Substitutions in a minibinder against a bacterial Lcl C-terminal domain-containing protein

The target was a bacterial Lcl C-terminal domain-containing protein, or possibly one domain of it.

Target sequence: MRVENSLTKTYGKIKKIRGTNRFVARILRRDEVVIDRTTGLMWQQSSSTQAMAYPMAMTWVHYLNKCGFAGFTDWRLPTLEEALTLLQDSPSSAGLYIDPIFNAKQRLWMWTSERGNADLAWYVNFNYGYSQLNCIKSSHNYVFAVRSRA

Starting minibinder sequence: MKEKIDLSKLSKEELLELAKTNPEPKVKVKRPLVNVTIVLKAGDVEIQVDFIETEDGETYALIQTSEGYSVLVPVEKEEIPSMVESLKKLSEEQ

In silico complex, binder last:
Amino acid sequence: MRVENSLTKTYGKIKKIRGTNRFVARILRRDEVVIDRTTGLMWQQSSSTQAMAYPMAMTWVHYLNKCGFAGFTDWRLPTLEEALTLLQDSPSSAGLYIDPIFNAKQRLWMWTSERGNADLAWYVNFNYGYSQLNCIKSSHNYVFAVRSRA
Amino acid sequence: MKEKIDLSKLSKEELLELAKTNPEPKVKVKRPLVNVTIVLKAGDVEIQVDFIETEDGETYALIQTSEGYSVLVPVEKEEIPSMVESLKKLSEEQ
Repeated sequence: MRVENSLTKTYGKIKKIRGTNRFVARILRRDEVVIDRTTGLMWQQSSSTQAMAYPMAMTWVHYLNKCGFAGFTDWRLPTLEEALTLLQDSPSSAGLYIDPIFNAKQRLWMWTSERGNADLAWYVNFNYGYSQLNCIKSSHNYVFAVRSRA
Repeated sequence: MKEKIDLSKLSKEELLELAKTNPEPKVKVKRPLVNVTIVLKAGDVEIQVDFIETEDGETYALIQTSEGYSVLVPVEKEEIPSMVESLKKLSEEQ
């Protein structure tokens, strides 16, 4: 992915590329993604529509890959560290601690792949800006898939 | 002066009703005060309870429901262990 920060000075010909913007939204093969230029990661633009227990989250990601979402088959849950890179210091006007380029509903808390043990995994809560261990079988969290770009 | 609420005295139904109040904006969590989110089920509704310390040093229970409600409830920090024990017992009731 390339970002060019240039200005050309004409009315309909002035082209401003926001080289300082961290996130770039793209539609690839009819699927919406966000490229994070700071980390080089590619995210889905929207989370899963339903929160789910961790085993179902793994199935959901497998299905995403089977369908070739955005033309790729290497989607995964983010690590805790990766998810935390999305966490903002201040909330948006919508009250969420994530850039509004992401299609988050009024609520966003998501699974990560980082485990505390066989029964626990970390989640990140973007409504209040923190992370916590959740029980993989009983807690229901959204899935925001990510992939590493080559 | 804010009144502190003892969650150990509430039923699942009362927790659901409590969660329907709006949280204050601009509250940022500094850290959780318990190791794991407590999950309860009241019928088809999931209730998640965390205990958190805010950046301004206040202690709250954060109650969130699968119906989309959430609330910050002021609690006594010293009573959190007994509240956790009570909530875990509630979680075992169904």

All structures and outcomes reported here were computed from a structural model, and none was verified by measurement.

1. The first mutant was V34P+V36L+Y69D+S70E. In a binder loop, the V34 backbone had hydrogen-bonded to target Q132, and V36 had rested against target L120 and L133. In the binder's fifth strand, Y69 had grazed target R107 and S70 had hydrogen-bonded to target Y128. The mutant was predicted to bind far worse than the starting design. It could not be placed reliably on the target, so no individual substitution could be blamed.

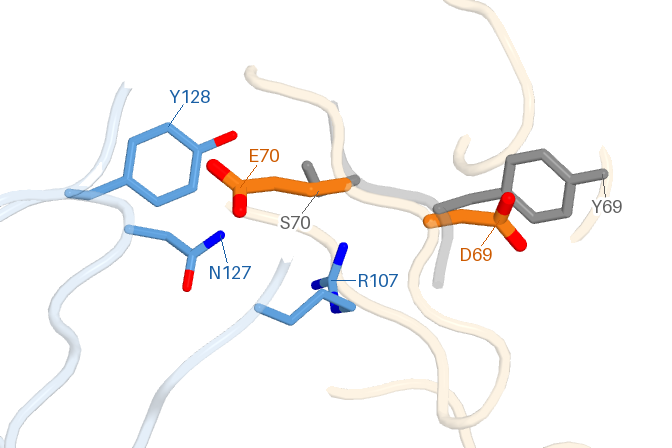
S70E and Y69D near target R107, N127 and Y128, with the mutant laid onto the earlier pose, old side chains in gray, new ones in orange and target residues in blue. In every panel, a dashed line is a polar contact in that particular model; a bond that most other predictions lack is treated as absent in the text.

2. K28W replaced a loop lysine that had hydrogen-bonded to the backbone of target D89 and lain against target Y97. It underperformed the starting design in silico by a wide margin. The tryptophan leaned on target D89 and S90 but reproduced neither of the lysine's interactions, suggesting that a rigid ring fitted here less well than a flexible chain with a polar tip.

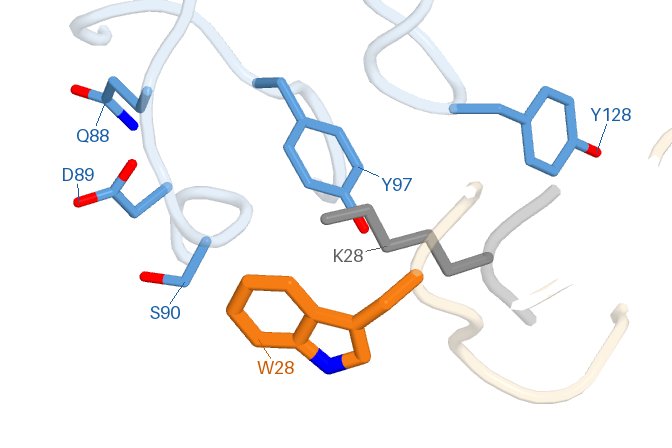
K28W beside target D89, S90 and Y97.

3. Y69E+L72Y altered the fifth strand, where Y69 had brushed target R107 and L72 had sat against target Y128. The pair was expected to hurt binding greatly. Binder Y72 still met target Y128, E69 found no lasting partner, and binder K28 and V36 lost contacts elsewhere. The larger ring or the added charge may have shifted the binder, but the contacts did not distinguish these possibilities.

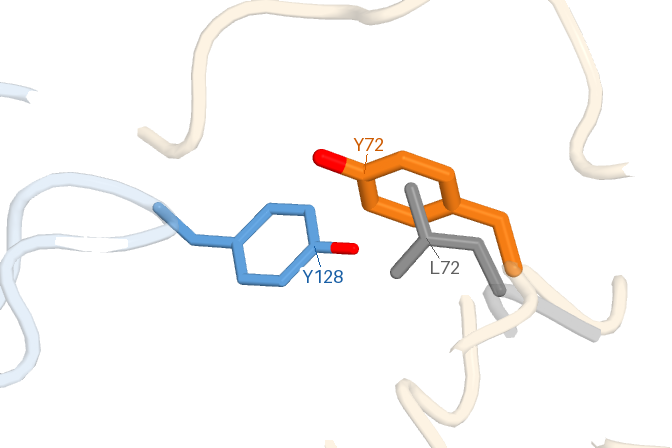
L72Y next to target Y128.

4. V29N+P32H+V39N+D50Y spanned a loop and the first three strands. V29 had shared a backbone hydrogen bond with target Y128 and touched target Y130, P32 had met target Q132, and V39 had met target S138 and S139. D50 had hydrogen-bonded to target Y130 and Q132. The combination was predicted to impair binding severely, and the starting design was retained. No dependable complex emerged. Putting tyrosine in place of a compact hydrogen-bond acceptor at position 50 was one plausible cause among several.

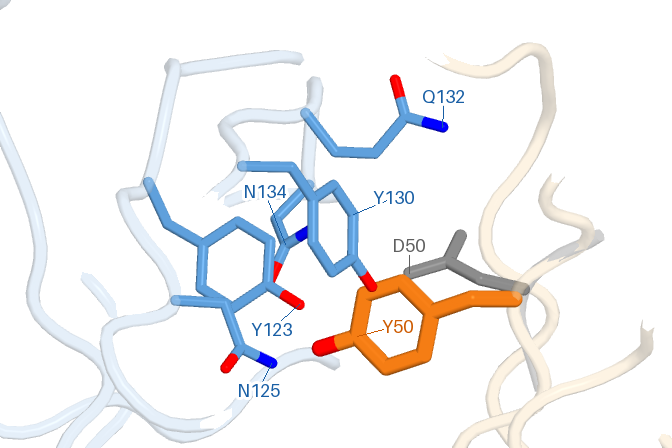
D50Y among target Y123, Y130 and Q132, with the mutant laid onto the earlier pose.

5. Q48R changed a third-strand glutamine that had only skimmed target W109, Y123, H140 and N141. This mutant was predicted to bind far better and became the best design so far. The arginine lay against target W109 and hydrogen-bonded to target N134, N141 and the H140 backbone, while binder Q64 gained a hydrogen bond to target W109. Arginine probably suited the site because its long side chain could cover the indole ring while its guanidinium group reached acceptors that glutamine engaged poorly.

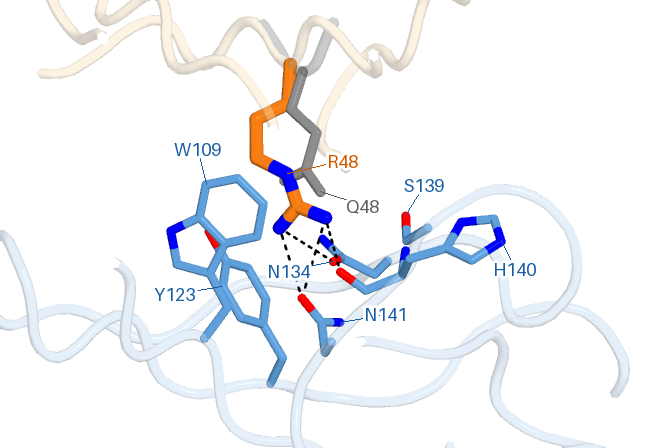
Q48R with target W109, N134, H140 and N141.

6. L62V+S66Y was made on the design carrying R48. In the fourth strand, L62 had contacted target Y128 and Y130, and in the following loop the S66 backbone had hydrogen-bonded to target R107. The mutant underperformed in silico and was dropped. Binder V62 reached target Y128 but no longer Y130, while Y66 settled against target A51 and W109. The added aromatic contact may not have compensated for the shorter side chain at position 62, although neither change was tested alone.

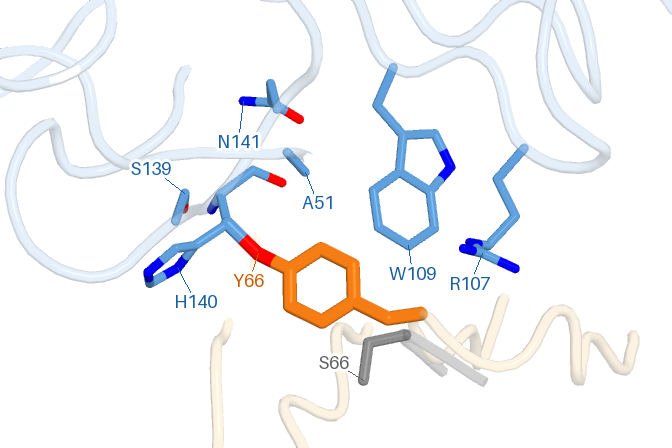
S66Y near target A51, R107 and W109.

7. V27I+T37F involved two loop residues. V27 had been at the fringe of target Y97 and Y128, whereas T37 had paired its backbone with that of target L133 and hydrogen-bonded to target N134. Together the substitutions were predicted to be very harmful. Binder I27 remained peripheral. F37 kept the backbone pairing and spread over target Y123, Q132 and N134, without the hydrogen bond to N134. Binder R48 also came away from target W109, so the phenyl ring may have crowded neighbouring interactions.

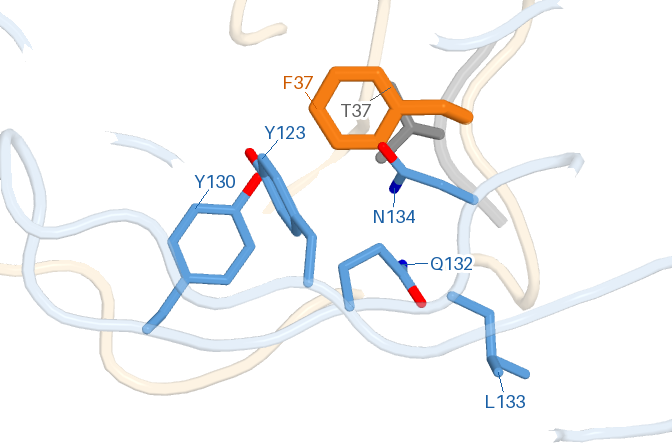
T37F with target Y123, Q132, L133 and N134.

8. The next mutant was K26A+K28R+V34L+R48G. Among the loop residues, K26 had grazed target G95, K28 had rested on target Y97, and the V34 backbone had bonded to target Q132. R48 had engaged target W109, N134, H140 and N141. The mutant was predicted to bind much worse. Binder R28 bonded to the target D89 backbone and L34 preserved the existing bond, but A26 and G48 made no stable contact. Removal of the arginine was the likeliest cause, given its isolated effect in mutant 5.

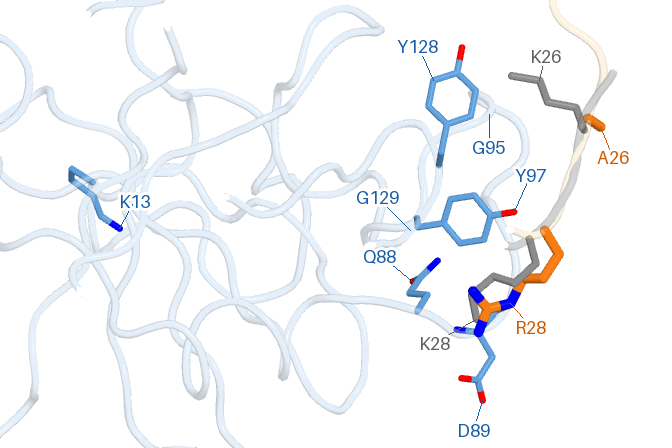
K28R and K26A near target D89, G95 and Y97.

9. V29Q replaced the loop valine that had touched target Y130 and shared a backbone hydrogen bond with target Y128. This single change was expected to hurt considerably. The glutamine held no persistent contact, binder K28 left target Y97, and binder K30 instead engaged target Y97 and Y128. The loop appeared to have rearranged, perhaps because a longer, polar side chain could not nestle against the tyrosine ring as valine had.

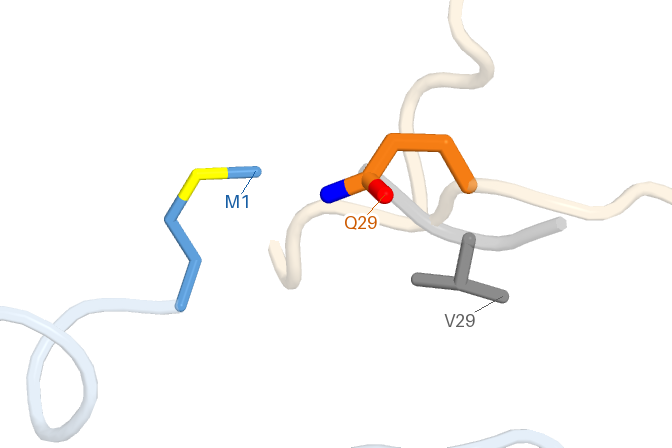
V29Q with target M1, showing the old binder laid onto the new pose.

10. R48Q+L62S changed both the arginine beside target W109, N134, H140 and N141 and the leucine against target Y128 and Y130. It was predicted to bind worse than the best design so far. Binder Q48 touched target S139 and kept the bond to the H140 backbone, but lost the arginine's other partners. Binder S62 hydrogen-bonded to target Y130 without reaching Y128. Both shorter side chains gave up contact with aromatic rings, which may explain the decline.

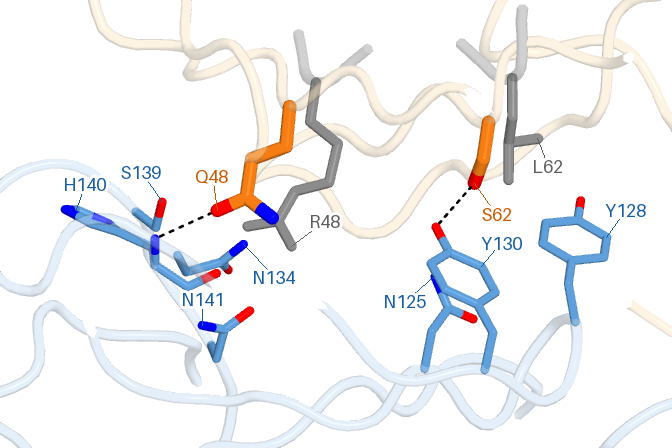
R48Q and L62S with target Y128, Y130, S139 and H140.

11. In L10M+Q64E, the loop residue L10 had made no regular target contact, while Q64 in the fourth strand had hydrogen-bonded to target W109 and N125 and lain against target W109 and Y128. The mutant outperformed the best design so far in silico, and both substitutions were carried forward. Binder E64 retained those interactions and added a hydrogen bond to target N127, and binder D50 gained bonds to target Y123 and Q132. M10 stayed off the interface. A carboxylate is well suited to indole and amide donors, making Q64E the more plausible contributor, though it was not isolated.

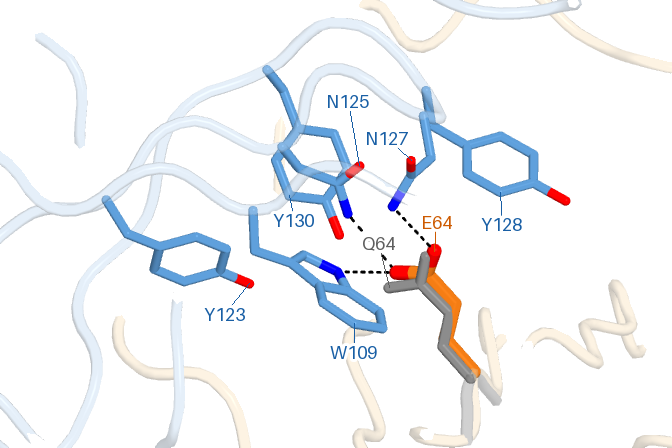
Q64E among target W109, N125, N127 and Y128.

12. P32V exchanged a first-strand proline that had rested against target Y130 and Q132. It was predicted to be harmless, but offered no clear gain and was not kept. The valine maintained contact with target Y130 alone, suggesting that another small nonpolar residue could serve here without proline's ring.

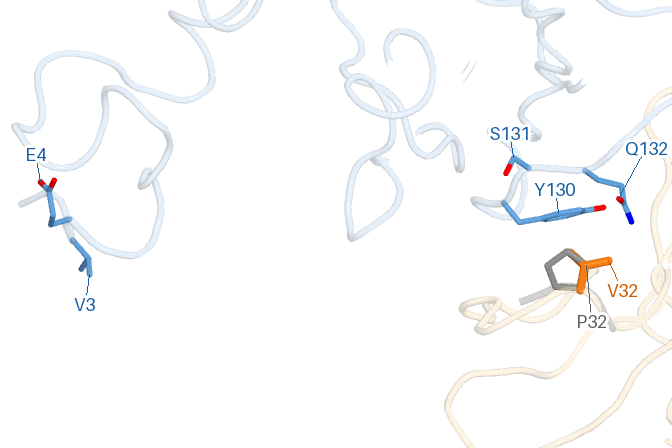
P32V beside target Y130, S131 and Q132.

13. N22S+P25R+P32V+I38L combined that substitution with changes at loop positions 22 and 25 and second-strand position 38. Of the old residues, only P32 had consistently touched the target, at Y130 and Q132. The set was predicted to improve binding and became the best design so far. The binder's R25 backbone hydrogen-bonded to target Y128, K26 came against target G95, and V32 met target Y130, while S22 and L38 had no regular partners. Since P32V alone had been neutral, the gain presumably required at least one other change. Removing P25 may have let the loop approach the target.

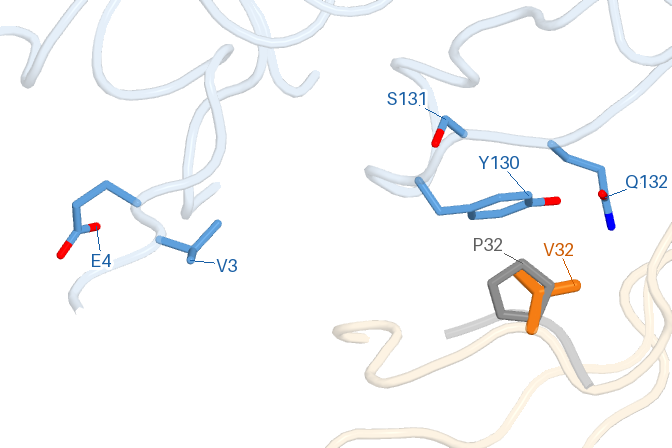
P32V, as part of the combined mutant, near target Y130 and Q132.

14. R25E reversed the charge of the newly introduced arginine, whose backbone had bonded to target Y128. Predicted binding was about the same, and R25 was retained. The glutamate only brushed target Y128. A salt bridge from binder E24 to target R107 disappeared, but so did the close approach of binder K26 to that like-charged arginine. These effects may have offset each other, and a positive charge at position 25 seemed unnecessary.

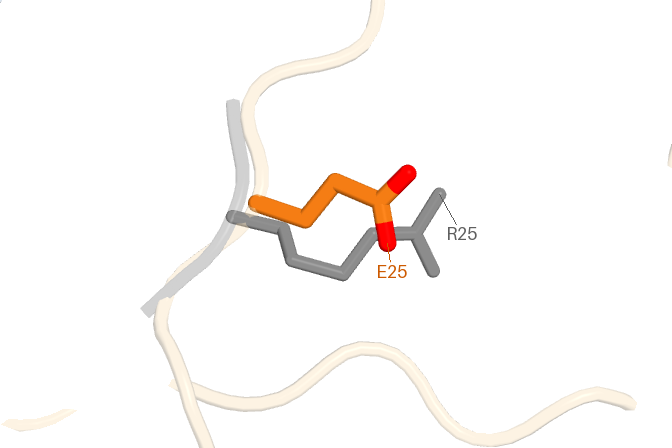
R25E, with no target residue close enough to be drawn.

15. E24L+R48Q removed the loop glutamate paired with target R107 and the arginine that had lain on target W109 and bonded to target N141 and the H140 backbone. The mutant fell far short of the best design so far in silico. Binder L24 had no lasting contact, and Q48 touched target W109 without forming the hydrogen bonds. Because the salt bridge had vanished at no net cost in mutant 14, the loss of R48 was the stronger suspect.

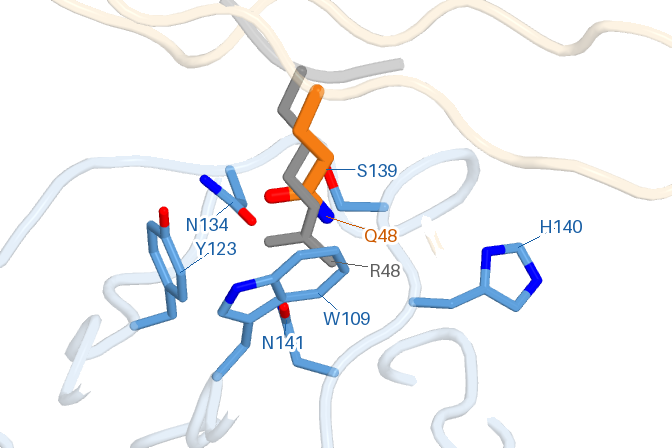
R48Q with target W109, H140 and N141.

16. R25V+E64H altered the loop residue whose backbone had bonded to target Y128 and the glutamate that had accepted hydrogen bonds from target W109, N125 and N127. The pair was predicted to be highly harmful. No trustworthy binding arrangement was obtained. Position 25 had already tolerated glutamate, which pointed tentatively to the histidine, whose ring would be a poor mimic of a carboxylate.

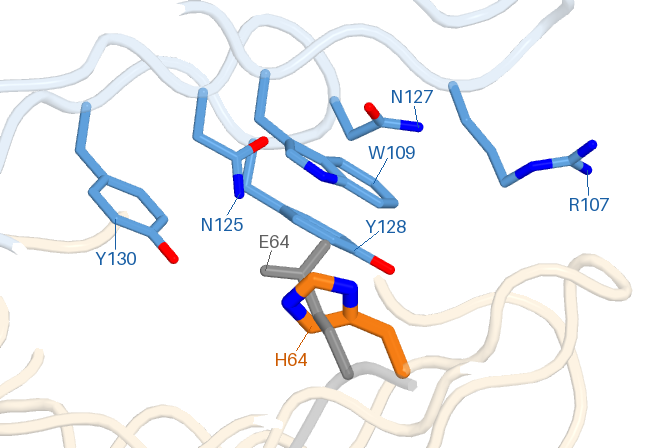
E64H near target W109, N125 and N127.

17. N35H changed a loop asparagine in marginal contact with target Q132 and L133. It was expected neither to help nor to hurt, and was not adopted. The histidine was equally peripheral and other contacts were unchanged, so this side chain probably contributed little.

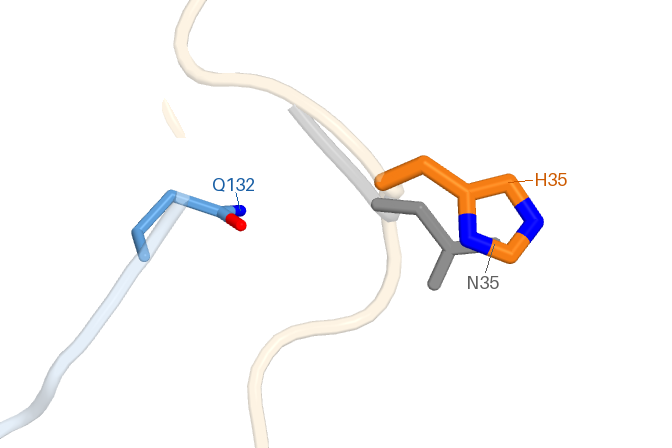
N35H beside target Q132.

18. In E46I+E64H, the third-strand residue E46 had touched target S139 and hydrogen-bonded to the side chain and backbone of target H140, while E64 had bonded to target W109, N125 and N127. The mutant was predicted to bind far worse. Its position on the target was uncertain, as with the other mutant containing H64. That recurrence cast suspicion on the histidine, although isoleucine at position 46 would also have lacked glutamate's side-chain hydrogen bonds.

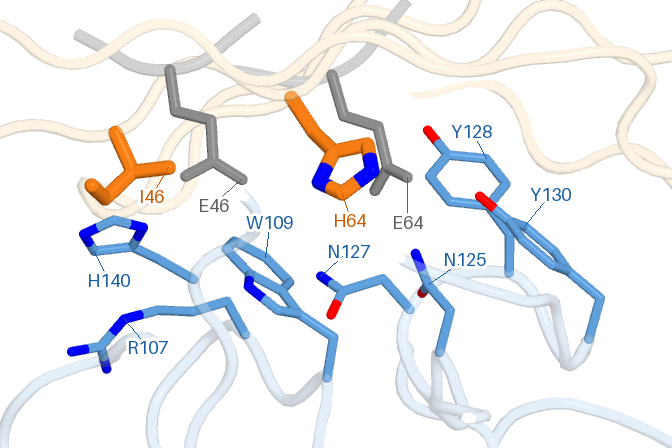
E64H and E46I with target W109, N125, N127 and H140.

The best design overall was mutant 13, which carried L10M+N22S+P25R+P32V+I38L+Q48R+Q64E relative to the start. It was predicted to bind far better than the starting design, and its interface was modelled with confidence.

Final sequence: MKEKIDLSKMSKEELLELAKTSPERKVKVKRVLVNVTLVLKAGDVEIRVDFIETEDGETYALIETSEGYSVLVPVEKEEIPSMVESLKKLSEEQ

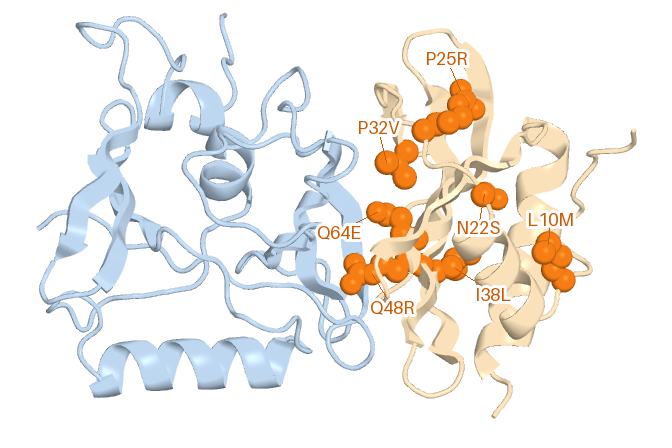
The whole final complex, with the target in pale blue, the binder in pale orange and side chains that differ from the start as orange spheres.

Taken together, the predictions favored a binder whose strands presented hydrogen-bonding side chains around target W109. The clearest preference was for arginine at binder position 48, long enough to lie on that ring while bonding to target N141 and the H140 backbone. Glutamate appeared favorable at position 64, facing target W109, N125 and N127, although the evidence came from combined substitutions. Binder E46 extended this polar network to target H140, and binder D50 to target Y123, Y130 and Q132, but neither was varied alone.

Against target Y128 and Y130, the predictions favored aliphatic binder residues: valine at 29, probably leucine at 62, and either proline or valine at 32, with the small polar S70 bonding to target Y128. The binder's loops added backbone hydrogen bonds, including those from V34 to target Q132 and from T37 to target L133, while positions 25 and 35 tolerated some variation. The changes most clearly to avoid were tryptophan at 28 and glutamine at 29, each predicted to be very harmful alone, and shortening R48 to glutamine or glycine. Histidine at 64, aromatic residues at 37, 50 or 72, and smaller residues at 62 were disfavored less certainly, since each appeared only alongside other substitutions.